The target is a DUF72 domain-containing protein from a Dehalococcoidia bacterium.

Target sequence: MVIEFRNARWLRSEVFDWLRQNELGFCCVDEPPLPNLLPPLAEATTKISYVRFHGRNSAKWWQHEQAYERYDYSYTPQELSEWLPKIQKLDSVAEKTFIFANNHWRGQAVSTIRQLRLMLD

Starting minibinder: QELAEAFSLLGLEPDENGILIVLVITKDKNGKRTIRIIEFRVSKDESDLEILRRLLRIVDKLEAADQ

Predicted starting complex, target first:
């Protein structure tokens, strides 16, 4: 089982210890730097690491006319490069790392995944 | 502990064609990394847990084939 927190206040050492003791996965996320949203913290609580890219669309995160507008975001190479040392950290402690992208609009999730693969080579 | 504000998994959402794309990094006992992109069709009726379980089976088969 994997847990994705919705509020950064849960990012405490005792919570991570509890996850590890119960063999519950922690889902790392990339999302806008808005109050109470999670920072891009890289932690693995099991032998399987999880990362989800939601897009950094701050302007449309809470206010949008259509649901897809929240995830209408295209990552830059610089933004993705911020995750390279974080993914390496996860890979150092985990046997498997799964990376998902939720920024689906117009193939942006595919572009994000393919670019990350090229950078990790 | 109770995680009253704990998760709600946003569903693993496929693209408009029903395809989910995943980047998978695996590491063997010697530390050698293998990086794969897995694209597979998911249905709207599948839960995140069902999708993750199918994904793990695919990865396990791929790792077994490499041995």
């Amino acid at each position: 089982m994997v847990i994705e927190f919705r509020n950064a206040r849960w990012l405490r050492s005792e919570v991570f210890d509890w996850l590890r003791q119960n063999e519950l996965g922690f889902c790392c996320v990339d999302e806008p730097p808005l109050p109470n949203l999670l920072p891009p913290l890289a932690e693995a609580t099991t032998k399987i690491s999880y990362v989800r890219f939601h897009g950094r669309n701050s302007a449309k995160w809470w206010q949008h006319e259509q649901a897809y507008e929240r995830y209408d975001y295209s990552y830059t190479p610089q933004e993705l490069s911020e995750w390279l040392p974080k993914i390496q950290k996860l890979d150092s402690v985990a046997e498997k790392t799964f990376i998902f992208a939720n920024n689906h609009w117009r193939g942006q999730a595919v572009s994000t995944i393919r670019q990350l693969r090229l950078m990790l080579d | 502990q109770e995680l009253a504000e704990a998760f709600s998994l946003l569903g693993l959402e496929p693209d408009e064609n029903g395809i989910l794309i995943v980047l998978v990094i695996t590491k063997d006992k010697n530390g050698k990394r293998t990086i794969r992109i897995i694209e597979f069709r998911v249905s709207k009726d599948e839960s995140d847990l069902e999708i993750l379980r199918r994904l793990l089976r695919i990865v396990d088969k791929l790792e077994a084939a490499d041995q």

All structures here are computer models, and every effect on binding is predicted from them rather than measured.

## Mutant 1: A6, E13 and V22

With the binder swaps A6→G, E13→V and V22→A, predicted affinity is lower than for the starting design, our first reference. G6 gains a backbone hydrogen bond with target R6, and V13 keeps the one to target H104. On the first strand, V22 lies against target F98 and F100, while the shorter alanine reaches only F100. That lost hydrophobic contact is a plausible cost, though the swaps are not tested separately here.

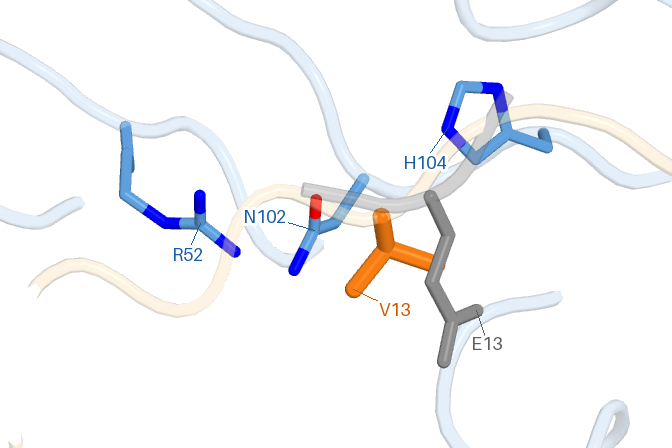
E13→V near target R52, N102 and H104, with the old side chain gray, the new one orange and target residues blue. In every panel, a dashed line is a polar contact in that particular model; the text goes by what most predictions agree on, which may be fewer bonds.

## Mutant 2: L10 and L56

Computed binding goes down with L10→I and L56→K. In the loop, I10 still touches target R52 and adds R6, but the backbone hydrogen bond to R52 disappears. On the helix, L56 rests against target I48 and F98, whereas lysine finds no lasting partner. A charged side chain probably suits that oily patch poorly.

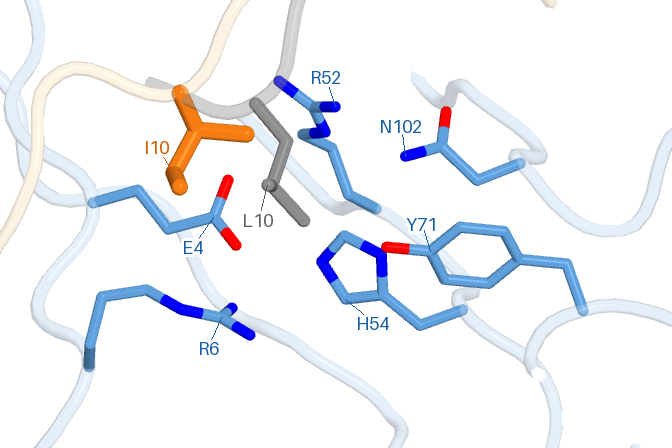
L10→I among target E4, R6, R52, H54, Y71 and N102.

## Mutant 3: L49

The helix swap L49→Q is predicted to boost binding, and this mutant becomes the reference. Neither leucine nor glutamine holds a contact with the target, although nearby binder L52 now meets target Y50. Any benefit seems indirect, perhaps a shift in how the helix sits.

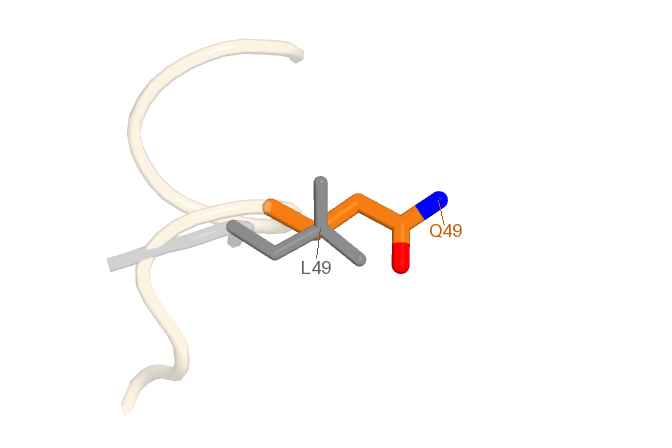
L49→Q, with no target residue close enough to draw.

## Mutant 4: E13

On its own, E13→V leaves predicted affinity about the same, so the reference stays. Valine gives up the hydrogen bond that glutamate now makes to target N102 but keeps the backbone bond to target H104. This loop position appears to depend little on its side chain.

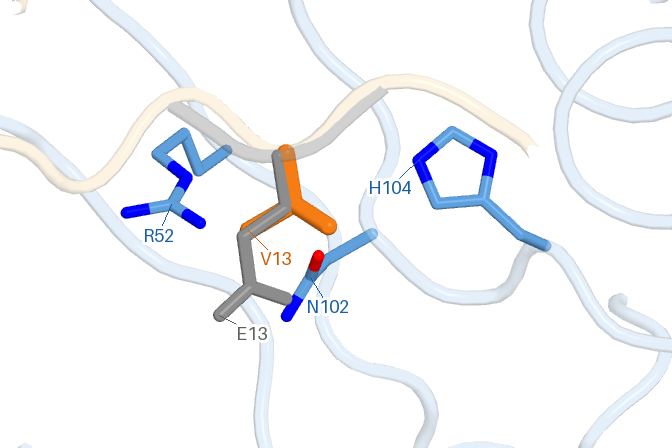
E13→V beside target R52, N102 and H104.

## Mutant 5: E2, I37 and L55

Together, E2→I, I37→K and L55→F are predicted to be severely damaging. The model cannot place this binder reliably, so its new contacts are unknown. In the reference, E2 has no regular partner, I37 on the second strand lies against target I113, R114 and R117, and L55 on the helix meets target F98 and F100. Lysine might be repelled by the arginines, and phenylalanine might crowd the aromatic rings, but neither idea is isolated.

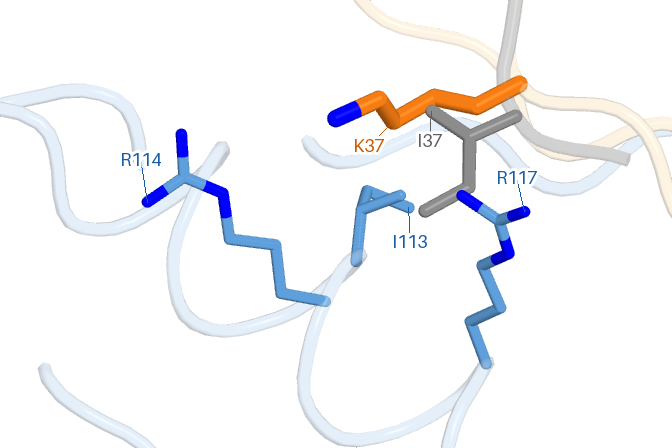
I37→K with target I113, R114 and R117.

## Mutant 6: L23 and R33

A mutant carrying L23→V and R33→Y is predicted to bind more weakly. L23 pairs its backbone with target I99 and extends its side chain to I99, I113, L116 and R117. Valine keeps the pairing but falls short of L116 and R117, suggesting an underfilled pocket. On the second strand, Y33 still touches target D91, but lacks arginine's salt bridge to it and hydrogen bond to the backbone of target L120.

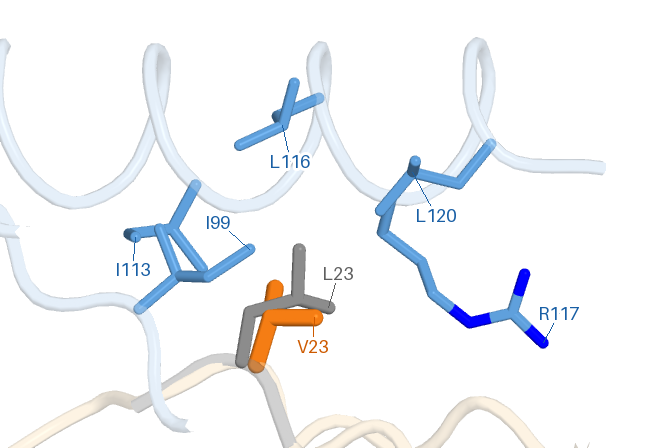
L23→V facing target I99, I113, L116, R117 and L120.

## Mutant 7: L20 and L23

Pairing L20→Q with L23→F makes computed binding go down sharply. Q20 touches target F100, just as leucine does. F23 keeps its backbone pairing but trades target L116 for L120, while binder I35 loses its contacts with target R117 and L120, and binder I37 leaves target R114. The bulky ring may be nudging the second strand off the target helix.

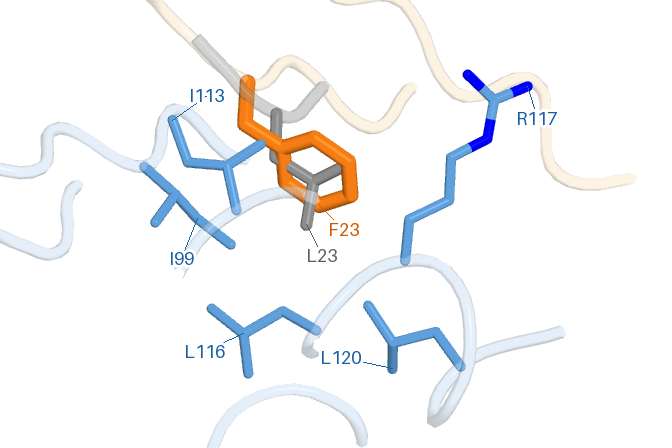
L23→F alongside target I99, I113, L116, R117 and L120.

## Mutant 8: E2 and F7

The loop swaps E2→W and F7→V are predicted to be tolerated, with no clear gain, and are not kept. Unlike glutamate, tryptophan settles against target W10, V15 and W18. Valine retains target I3 but loses the contact F7 makes with target F5. A hydrophobic gain and loss may be cancelling out.

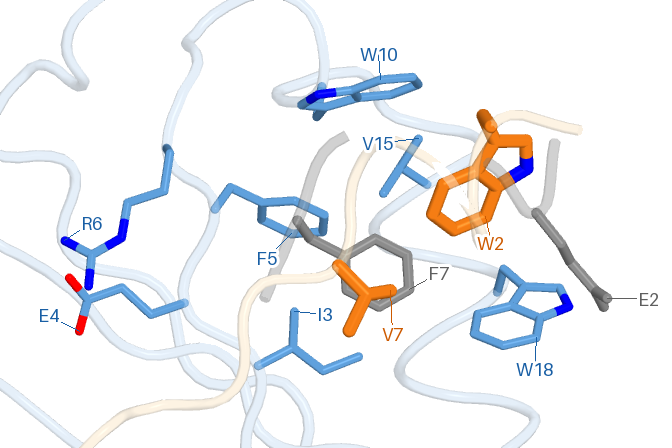
F7→V and E2→W near target I3, E4, F5, R6, W10, V15 and W18.

## Mutant 9: L10

Computed binding hardly moves with L10→I alone, and leucine stays. Both side chains touch target V2, C27 and R52, although isoleucine lacks the backbone hydrogen bond with V2. This makes L56→K the likelier cause of the predicted drop in mutant 2, with the caveat that the reference has since changed.

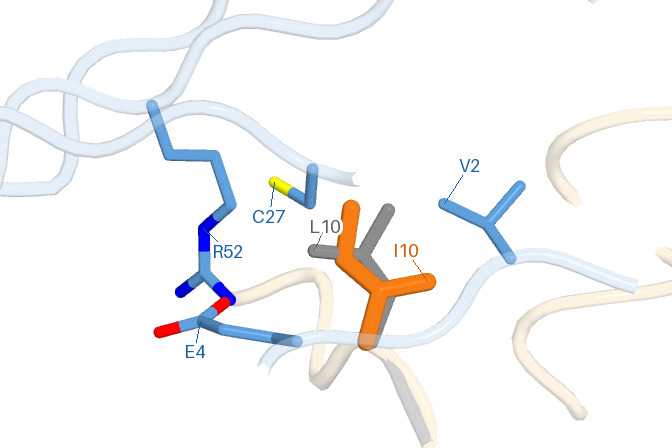
L10→I next to target V2, E4, C27 and R52.

## Mutant 10: F7, L10 and K27

Predicted affinity is essentially unchanged by F7→L, L10→F and K27→H, so none carries forward. L7 loses target F5, while F10 adds target F100 and moves its backbone hydrogen bond from target V2 to R52. At the end of the first strand, H27 hydrogen bonds to target D91 but drops the backbone pairing with target E95. Position 10 seems to accept hydrophobic side chains of several shapes.

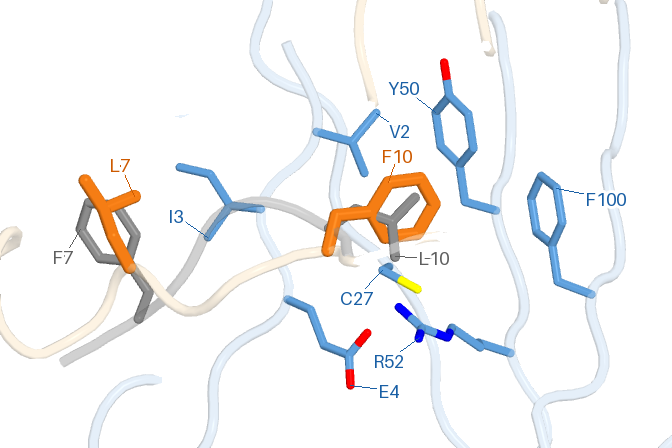
L10→F and F7→L amid target V2, I3, E4, C27, Y50, R52 and F100.

## Mutant 11: A6 and D48

With A6→G and D48→S, the binder is predicted to bind more tightly, giving a new reference. Glycine keeps the backbone bond with target R6 and gives up target W10, which binder F7 now touches. Binder L10 loses target R52. On the helix, neither D48 nor S48 has a lasting target contact. Glycine's flexibility may help the loop settle, but it also appears in mutant 1, and either swap could be responsible here.

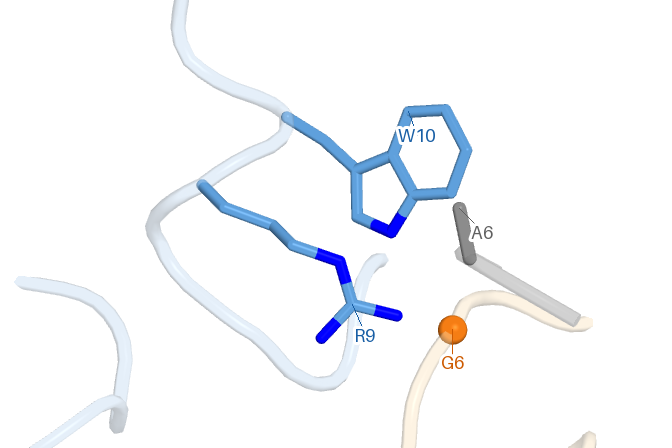
A6→G close to target R9 and W10.

## Mutant 12: L9

L9→P has little effect on computed binding and is set aside. Leucine leans on target M1, while proline only grazes M1 and V2. That contact, at the very tip of the target chain, apparently contributes little.

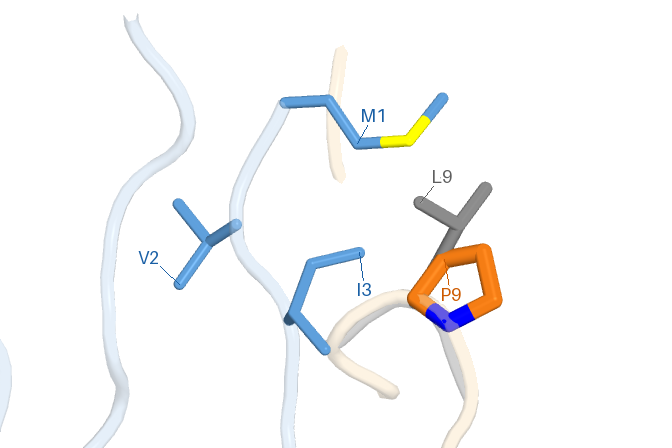
L9→P by target M1, V2 and I3.

## Mutant 13: R33

R33→S is predicted to be tolerated without improving on the reference, which stands. Serine replaces the salt bridge to target D91 with a hydrogen bond. Binder K27 takes up a salt bridge with D91 and loses its backbone pairing with target E95. Arginine looks dispensable, perhaps because the lysine can cover for it.

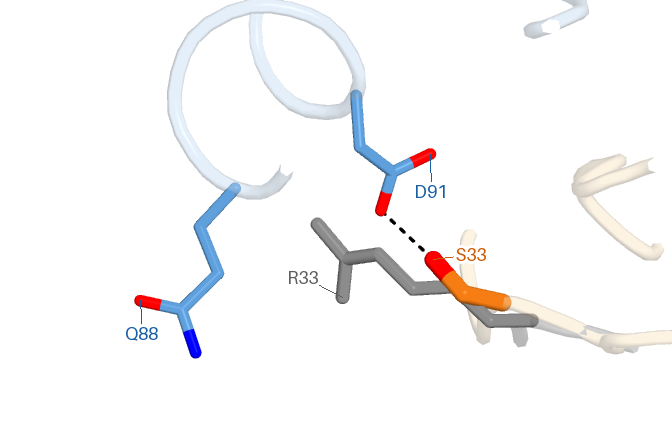
R33→S with target Q88 and D91.

## Mutant 14: L23

Predicted affinity is far lower with L23→F alone. As in mutant 7, the backbone still pairs with target I99, but the side chain loses target L116 and touches L120 instead. This time no other swap can share the blame. Taken with the valine in mutant 6, the result suggests a pocket that fits leucine's length and shape closely.

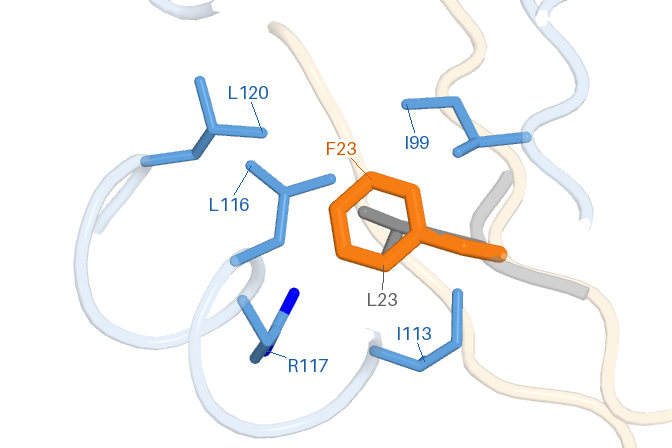
L23→F set against target I99, I113, L116, R117 and L120.

## Mutant 15: A4, I21 and R33

The combination of A4→P, I21→T and R33→I is predicted to be advantageous and becomes the reference. Proline reaches target W18, where alanine has no partner. Binder F7 also gains W18, and binder L3 gains target M1 and I3, though G6 loses its backbone bond with target R6. On the strands, T21 keeps target I113 but loses V110, and I33 lets go of target D91. A better seated loop may outweigh these losses, but no single swap can take the credit.

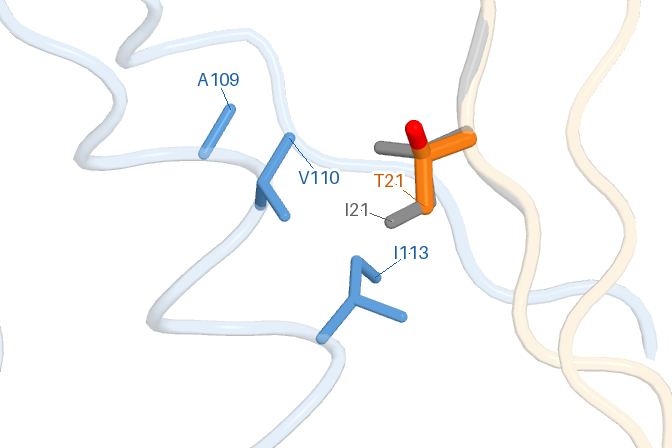
I21→T near target A109, V110 and I113.

## Mutant 16: L12 and E39

Introducing L12→M and E39→R is predicted to diminish binding. Methionine preserves the loop's contact with target F100. On the second strand, E39 forms a salt bridge with target R114, whereas arginine merely brushes target V110. The charge reversal is a likely cost, although the loop shifts too, with binder L3 leaving target M1 and I3, and P4 moving from target W18 to W10.

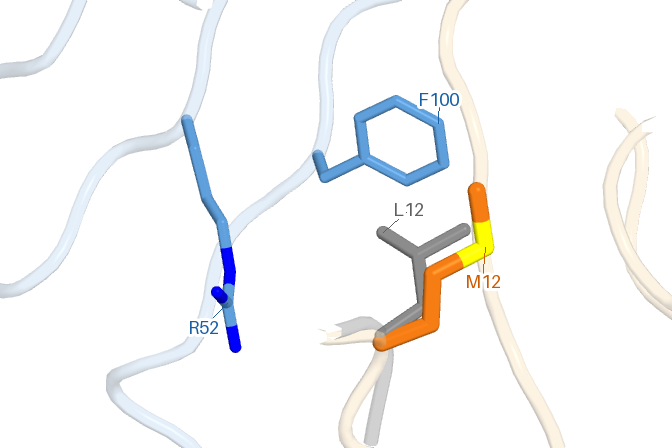
L12→M beside target R52 and F100.

## Mutant 17: L12, V22 and L56

Computed binding goes down steeply with L12→K, V22→I and L56→M. K12 abandons target F100 and only skims N102. I22 keeps target F100 but loses F98, as alanine does in mutant 1, while M56 retains leucine's contacts with target I48, K96 and F98. Poorer coverage of the two phenylalanines may explain the result, though the swaps cannot be separated.

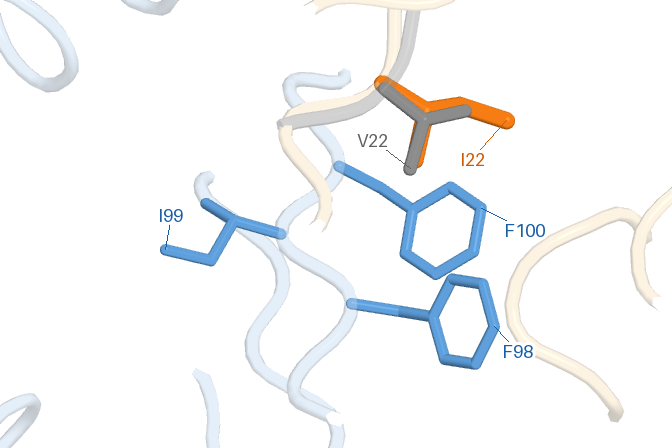
V22→I facing target F98, I99 and F100.

## What this target wants

The best design is mutant 15, which carries A4→P, A6→G, I21→T, R33→I, D48→S and L49→Q. Its predicted affinity is far higher than that of the starting design, and its interface is modelled with confidence.

Final minibinder: QELPEGFSLLGLEPDENGILTVLVITKDKNGKITIRIIEFRVSKDESSQEILRRLLRIVDKLEAADQ

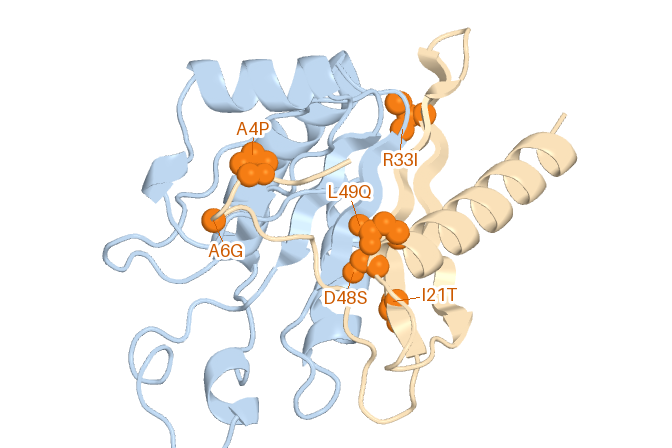
The final complex, with the target pale blue, the binder pale orange and side chains that differ from the start as orange spheres.

The predictions favor a first strand that pairs its backbone with the target's, through binder L23, I25 and K27 opposite target I99, T97 and E95. The clearest side-chain preference is leucine at binder position 23, reaching target I113, L116 and R117. Avoid phenylalanine there, and probably valine too.

They also favor hydrophobic cover for target F98 and F100, supplied by binder L12, L20, V22, V24, L55, L56 and V59. On evidence from combined swaps, it is safest to keep valine at 22 and avoid lysine at 12 and 56. Along the target helix bearing R114 and R117, the models favor hydrophobic residues at binder 35 and 37 and an acid at 39, with positive charges best avoided at 37 and 39. Binder E63 adds a salt bridge to target K96.

In the opening loop, the favored arrangement puts binder P4 and F7 against target W18, with a hydrophobic residue at 10. Binder positions 9, 13 and 33 are predicted to leave more room for change.